The target was the tRNA-binding domain of the phenylalanine–tRNA ligase beta subunit from Lactobacillus johnsonii.

Target sequence: AEGLKKIVVGHILECEDIEGTHLHKCQVDVGEEEPIQIVCGAPNVAAGEDVIVALHGARIAGNEKIKRGKIRGIKSNGMICGLQEIGFEDKVVPAKYADGIFVFPKDADVKPGEEVY

Starting minibinder: MESERKRRRREAVREFVRRLEPILDRLERILGSSRFSYIQYSDEEELYAHAPILRLRPRDGESRREAERLVDEIRRLQAEYEERIR

The two are predicted to dock like this:
């Protein structure tokens, strides 16, 4: 589907705590000229990680469309996803990937902006 | 010179978010941030907000019941908010 082409590899360049919350403000290289800002609440988000990013306009599990907007007053222009968010059922997700976002192994040789599907 | 209608809508979004955030904090305390996910979306002009829960993975039956009660509360809050801005 058209929305699935907007699910890409991102490289987290910066990951800053948002005081008073469990959220992080991330600057993510998605293969575009400038990084995009994404707010993420997963405990395993950190700078240096390669992750799955749903860009604005992407459709994720439950047919939810990702839009540009604000989370707790802070701009967020995409979503960093776990496997469940891109359509895997909980019961088939290996335990090591079941909590939080999906982080590509360091040897996966993925590049920012590469389509995940 | 934004219209009174836009000002009223922004007030409704802020009130919705104000009531929503403590519920999300309670869900985090029960589940940890690794066991649920959500979108708390306000558009850039703050004229509409939407907070779907995308993942809910409680560790046991007691936490499941409490988390489901809180998700139901969020759904009721969203519906009340949407009626208010109709």
């Amino acid at each position: 589907a058209e929305g699935l082409k907007k699910i890409v590899v991102g490289h987290i360049l910066e990951c800053e705590d948002i005081e008073g919350t469990h959220l992080h403000k991330c600057q993510v290289d998605v293969g575009e000229e400038e990084p995009i800002q994404i707010v993420c609440g997963a405990p395993n988000v950190a700078a240096g990680e390669d992750v799955i990013v749903a860009l604005h306009g992407a459709r994720i599990a439950g047919n939810e469309k990702i839009k540009r907007g604000k989370i707790r007053g802070i701009k967020s222009n995409g979503m960093i996803c776990g496997l469940q968010e891109i359509g895997f059922e909980d019961k088939v997700v290996p335990a090591k990937y079941a909590d939080g976002i999906f982080v590509f192994p360091k040897d996966a040789d993925v590049k920012p902006g590469e389509e995940v599907y | 010179m934004e219209s009174e209608r836009k000002r009223r809508r922004r007030e409704a979004v802020r009130e919705f978010v104000r009531r929503l955030e403590p519920i999300l904090d309670r869900l985090e305390r029960i589940l940890g941030s690794s066991r649920f996910s959500y979108i708390q979306y306000s558009d850039e002009e703050e004229l509409y907000a939407h907070a779907p829960i995308l993942r809910l993975r409680p560790r046991d039956g007691e936490s499941r019941r409490e988390a489901e009660r809180l998700v139901d509360e969020i759904r009721r809050l969203q519906a009340e908010y949407e009626e208010r801005i109709r």

The structures and outcomes described here are all model predictions, and none has been checked in the lab.

The first step changed binder Glu21 to Phe, in the first helix. Taken on its own, the swap appeared to strongly disfavor predicted binding. The glutamate had rested against target Arg72, a loop residue whose positive charge suits an acidic neighbor. With a bulky, uncharged ring there, the model could not place the binder with confidence. The starting design remained the baseline, the best design so far and the one to build on.

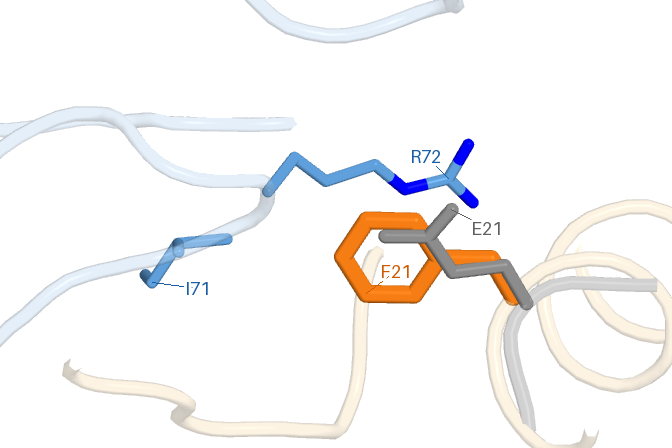
Binder Glu21 to Phe, overlaid on the earlier pose near target Ile71 and Arg72, with the old side chain in gray, the new one in orange and target residues in blue. Throughout, dashed lines are the polar contacts of just the one model drawn; the text counts only contacts that most of the models share.

Next came binder Glu21 to Ser. By the model's reckoning, this variant was a far weaker binder than the baseline, and it was dropped. Again no dependable pose emerged. Since a small polar residue also fared poorly, the likely problem was losing glutamate's charge or reach beside target Arg72, more than adding bulk.

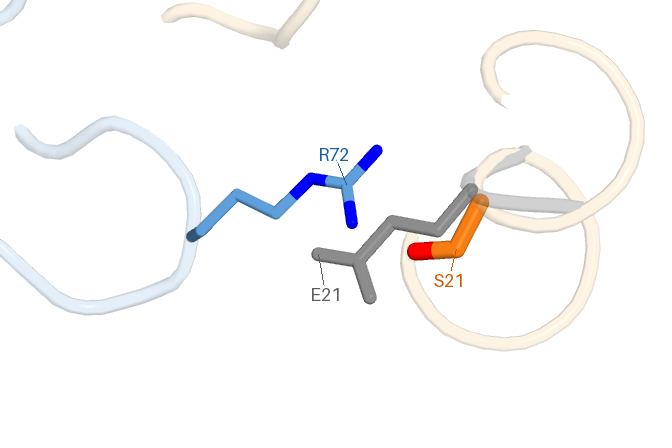
Binder Glu21 to Ser, overlaid on the earlier pose beside target Arg72.

The third step paired binder Ile30 to Val with Ser42 to Asp. With both swaps, the prediction was that the binder might well hold the target more avidly, and this became the baseline. Position 30, in the first helix, made no lasting target contact with either side chain. In the first strand, Ser42 had shared a backbone hydrogen bond with target Lys70, whereas Asp42 only grazed target Arg68, Gly69 and Lys70. These contacts did not explain the gain, and this step alone could not credit either swap.

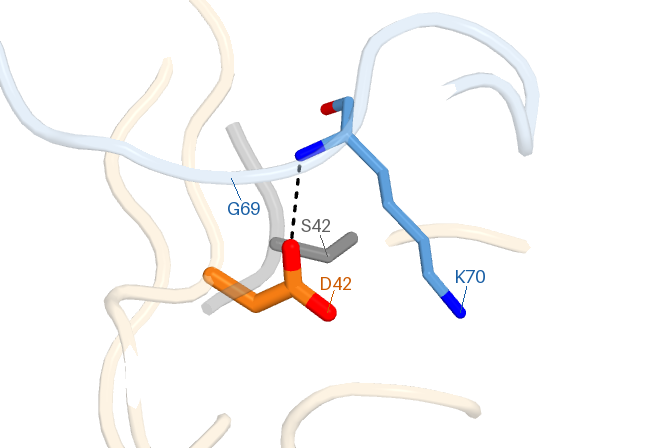
Binder Ser42 to Asp, with target Gly69 and Lys70.

Binder Asp25 to Thr and Arg35 to Ala were then tried together. The modelled variant seemed to bind much less strongly than the baseline, so neither was kept. On the helix, Asp25's salt bridge to target Arg72 became a hydrogen bond. In the following loop, alanine gave up Arg35's packing and salt bridge with target Asp99. The binder shifted, and although its Glu28 picked up a salt bridge to target Arg72, its Glu21 and Ser34 lost packing. Removing two charged partners plausibly hurt, but their shares could not be separated.

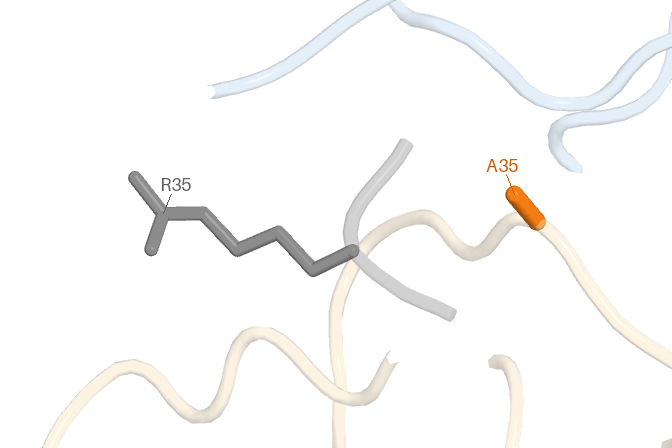
Binder Arg35 to Ala, with the old binder overlaid on the new pose and no target residue near enough to draw.

The next swap was Leu24 to Met, in the binder's first helix. With it, the binder was expected to bind far less tightly, and leucine stayed. Leu24 had only brushed target Arg72, yet the variant had no reliable pose. So faint a contact hardly explained this; perhaps branched leucine supported the binder's own fold better than flexible methionine.

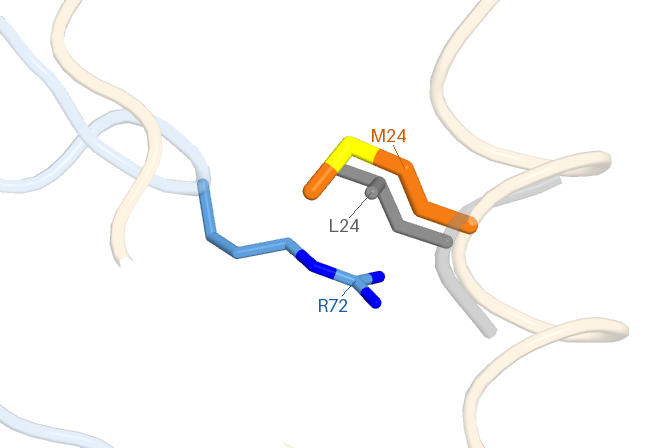
Binder Leu24 to Met, beside target Arg72.

In the binder's first strand, the sixth step changed Asp43 to Glu. By itself, this appeared to weigh heavily against binding in the model, and it was discarded. Aspartate had lain just within reach of target Lys67 and Arg68. The longer glutamate leaned on target Lys70 and Lys75 and formed a salt bridge with the latter. But the pose moved, separating binder Glu21 from target Arg72 and binder Ser34 from target Pro43 and Gly100. The contacts gained here and elsewhere apparently did not repay those losses.

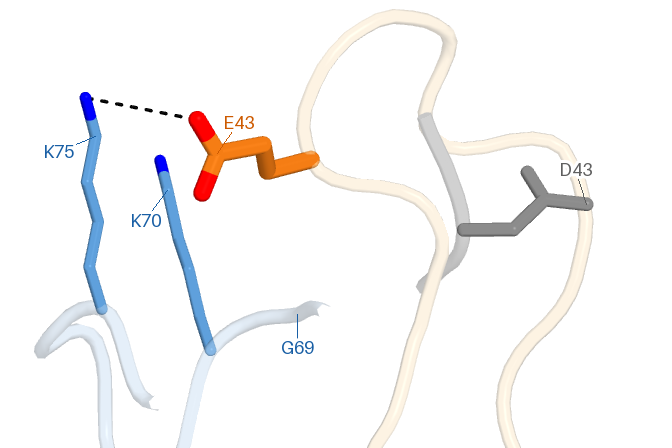
Binder Asp43 to Glu, with the old binder overlaid on the new pose near target Gly69, Lys70 and Lys75.

Binder Glu46 to Gly followed. The model judged this variant a much weaker binder than the baseline, which stood. Glu46 had reached from a loop to form a salt bridge with target Lys70, and without it the binder's placement was uncertain. Glycine removes the charge and loosens the backbone, and either could have mattered.

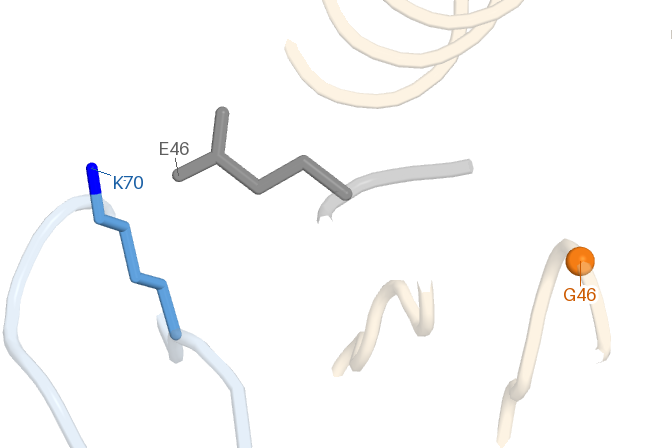
Binder Glu46 to Gly, overlaid on the earlier pose beside target Lys70.

The eighth step combined binder Ser33 to Pro with Ile85 to Val. The prediction suggested that this binder might well bind less avidly, and the pair was left behind. Proline preserved the loop's packing against target His22 but, having no hydrogen bond donor, lost serine's bond to the backbone of target Gly41. Hydrogen bonds from binder Ser34 to target Gly100 and binder His50 to target Glu64 also disappeared. Position 85, in the second helix, had no steady contact either way, making proline the likelier, though unproven, cause.

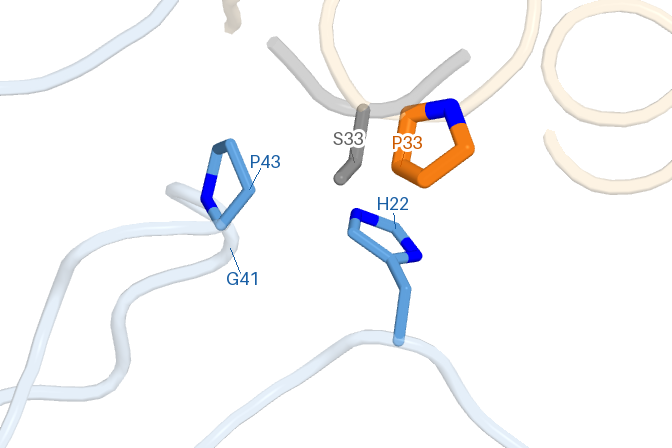
Binder Ser33 to Pro, with target His22, Gly41 and Pro43.

Then came binder Val30 to Ile, restoring the starting residue while keeping Asp42. This variant seemed, as computed, to bind far less strongly than the baseline, so valine was retained. Neither residue consistently touched the target, but the pose shifted, and binder Glu21, Ser34 and Ser37 lost contacts with target Arg72, Gly100 and Glu85, respectively. One reading is that isoleucine's extra carbon altered how the helix and loop fitted together.

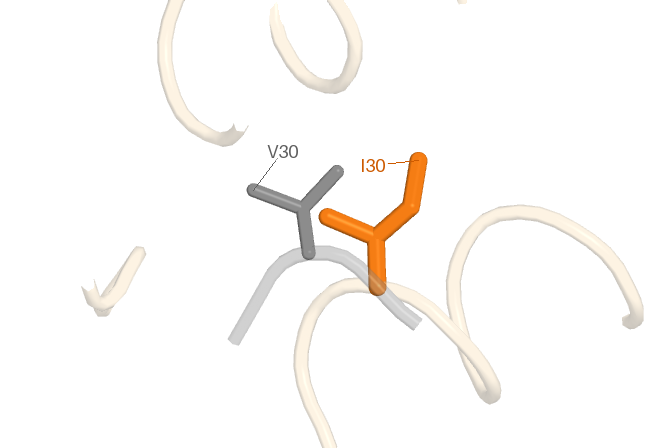
Binder Val30 to Ile, with no target residue close enough to draw.

The tenth step changed binder Gln40 to Asp and Glu44 to His, on either side of the first strand. With these swaps, much looser binding was expected, and both were dropped. Gln40 had lain against target Ile71, and Glu44 had formed a salt bridge with target Arg68. The variant gave no trustworthy pose. A short, charged aspartate is a poor partner for isoleucine, and mostly neutral histidine cannot replace an acid, so either swap could have been responsible.

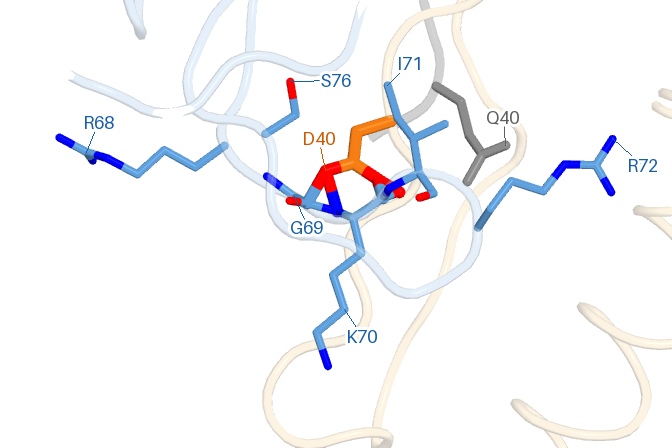
Binder Gln40 to Asp, with target Arg68 through Arg72 and Ser76.

Next was binder Ser34 to Arg. Taken alone, it appeared to cut predicted binding sharply, and serine stayed. This loop residue had nestled against target Pro43 and Asp99 while its backbone bonded to that of target Gly100. Arginine might look attractive near an aspartate, but the model could not settle on a pose, suggesting there was too little room for it.

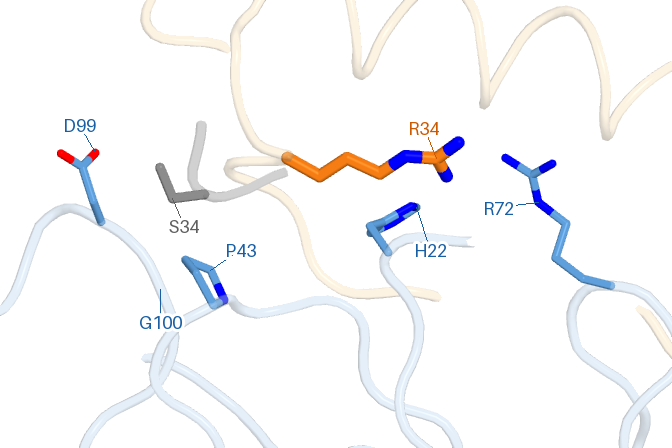
Binder Ser34 to Arg, overlaid on the earlier pose near target Pro43, Asp99 and Gly100.

Further along that loop, the twelfth step changed binder Tyr38 to Ile. By the model's estimate, this was a far weaker binder than the baseline, and it was set aside. Tyrosine had only skimmed target Ile71, Arg72 and Met79, too little to explain why the variant could not be placed reliably. Isoleucine branches close to the backbone and may have distorted a loop that accommodated a flat ring.

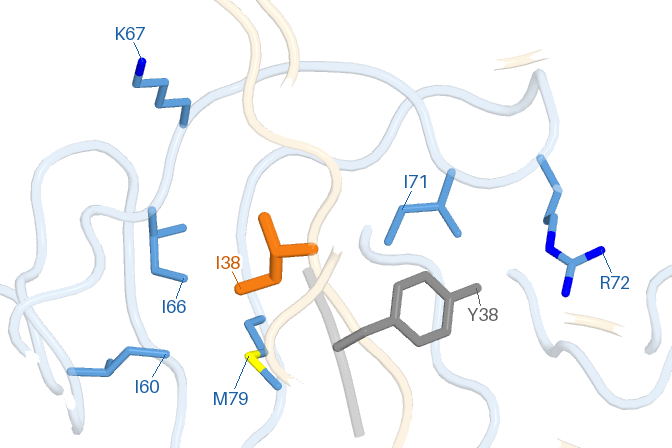
Binder Tyr38 to Ile, overlaid on the earlier pose near target Ile66, Ile71, Arg72 and Met79.

The following step changed binder Glu21 to Thr. With threonine, the model indicated, the binder might well bind far less avidly, so glutamate remained. As with phenylalanine and serine, no convincing pose appeared. All three replacements lacked a negative charge, consistent with target Arg72 favoring an acid here, although Glu21's modelled contact was packing rather than a salt bridge.

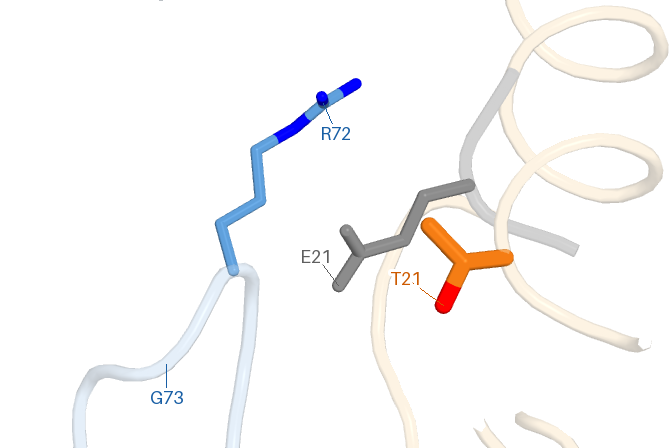
Binder Glu21 to Thr, with target Arg72 and Gly73.

Binder Ser33 to Val came next. It seemed from the prediction that the variant bound much less strongly than the baseline, and it was rejected. Serine had touched target His22 and hydrogen-bonded to the backbone of target Gly41; valine left the pose unresolved. Like proline, it has no hydroxyl, which pointed to a preference for a small polar side chain.

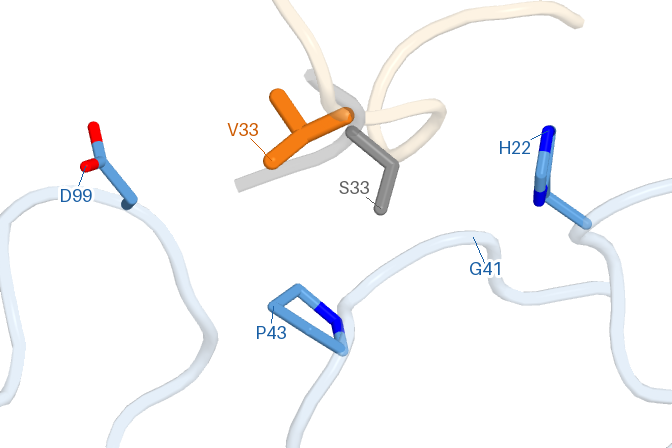
Binder Ser33 to Val, with target His22, Gly41, Pro43 and Asp99.

The fifteenth step was binder Leu24 to Ala. With this swap, the binder was expected to bind less tightly, and the baseline held. Alanine grazed target Arg72 much as leucine had, but the binder moved. Its Tyr38 and Leu54 gained packing with target Ile71 and Ile60, while its Glu21 left target Arg72 and its Ser34 left target Pro43 and Asp99. Alongside the larger setback with methionine, this suggested that leucine's shape helped position other residues.

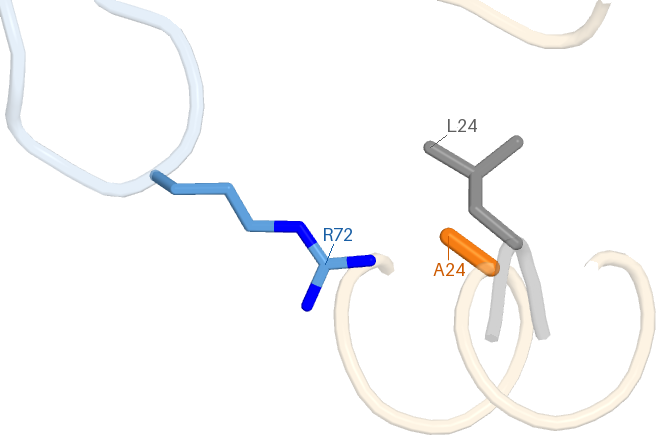
Binder Leu24 to Ala, beside target Arg72.

Then came binder Arg55 to Lys. In isolation, the swap appeared to be very unfavorable for computed binding, and it was not kept. From its loop, arginine had formed a salt bridge with target Glu85 and hydrogen bonds to target Gln84 and the backbones of Ala98 and Gly100. Lysine preserved the charge but yielded no dependable pose. Its single amino group probably could not serve as many partners as arginine's broad guanidinium group.

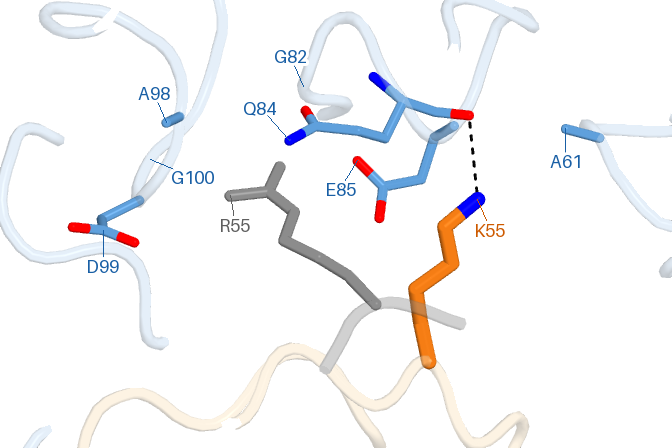
Binder Arg55 to Lys, with target Gln84, Glu85, Ala98 and Gly100.

The seventeenth step paired binder Ser33 to Pro with Pro52 to Ile. The modelled binder might well have bound less avidly, and neither swap went forward. Pro33 again kept contact with target His22 and lost the bond to Gly41, while loop residue Ile52 rested on target Glu64 as proline had. Binder Ser34 and His50 again lost their hydrogen bonds, and binder Arg57 lost packing with target Asp90. The recurring losses implicated Pro33, though it was never tested alone.

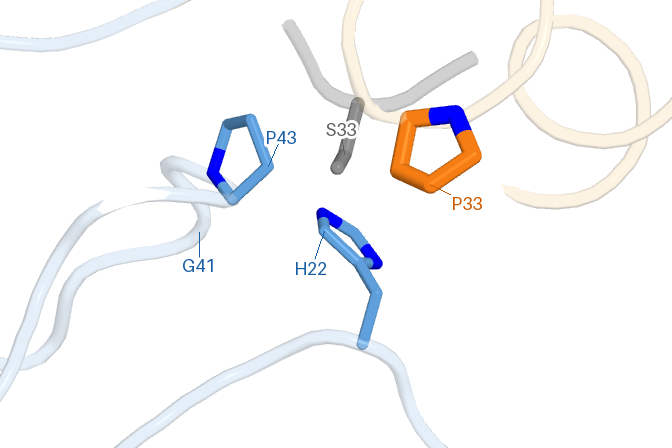
Binder Ser33 to Pro, near target His22, Gly41 and Pro43.

Binder Tyr41 to Gln and Glu46 to Arg were tried next. In the model, this variant seemed to bind far less strongly than the baseline, and it was dropped. Tyr41, in the first strand, had lain across target Ile66, Lys67 and Gly69, and Glu46 had paired with target Lys70. No clear pose survived the swaps. Losing the ring and setting a positive charge opposite lysine were both plausible causes.

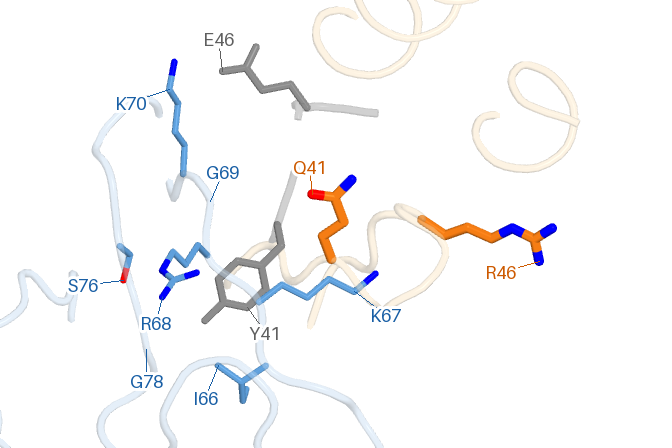
Binder Tyr41 to Gln and Glu46 to Arg, overlaid on the earlier pose near target Ile66 through Lys70.

The next step changed binder Asp42 to Ser, restoring the starting residue while keeping Val30. With serine, the binder was expected to bind far more tightly, and it became the baseline. Where aspartate had made only glancing contact, serine regained the backbone hydrogen bond with target Lys70. Binder Tyr41 added another backbone bond to Lys70 while releasing target Lys67, and binder Tyr38 and Gln40 settled against target Ile71 and Gly69. Aspartate is generally a poor strand former, so serine probably let the binder and target strands pair more closely.

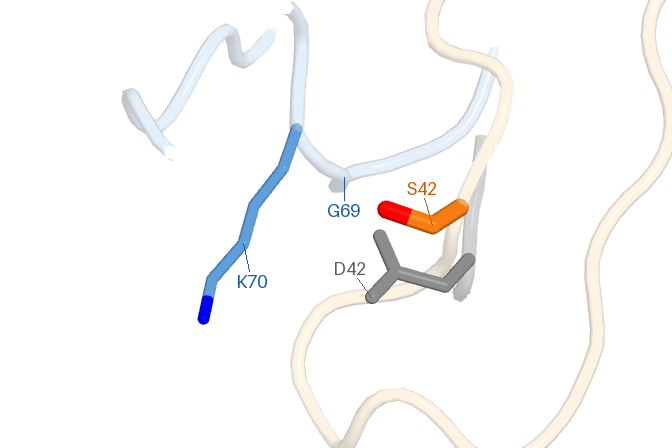
Binder Asp42 to Ser, with target Gly69 and Lys70.

That variant was the best design overall: MESERKRRRREAVREFVRRLEPILDRLERVLGSSRFSYIQYSDEEELYAHAPILRLRPRDGESRREAERLVDEIRRLQAEYEERIR

It differed from the start only by Ile30 to Val, yet it was predicted to bind far better, with a confidently modelled interface. As Val30 made no steady target contact, its benefit was presumably indirect.

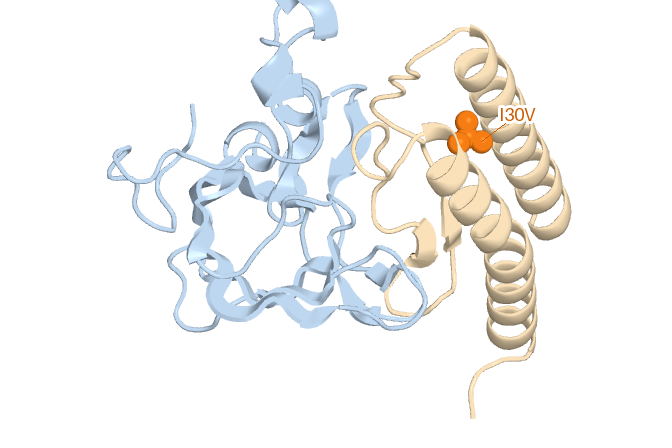
The whole final complex, with the target in pale blue, the binder in pale orange and the side chain changed by Ile30 to Val as orange spheres.

For this target, the predictions favored a binder strand that paired with the backbone of target Lys70, using Tyr41 and Ser42. Around it, they favored acids facing the target's basic residues: binder Glu21 and Asp25 at Arg72, Glu44 at Arg68 and Glu46 at Lys70. The target's acidic patch of Glu85, Asp90 and Asp99 was met by binder Arg35, Arg55 and Arg57. Among these charged positions, single swaps supported Glu21, Glu46 and Arg55; the case for the others rested on paired swaps or contacts alone.

The predictions also favored small polar serines at binder positions 33 and 34, against the target's loops, and Tyr38 and Gln40 beside target Ile71. In the binder's first helix, they preferred Leu24 and Val30 despite little or no target contact. The changes to avoid were removing the acids, putting larger or nonpolar residues in place of the loop serines, and placing aspartate at binder position 42. Even conservative swaps, such as Leu24 to Met, Asp43 to Glu and Arg55 to Lys, carried a large predicted cost.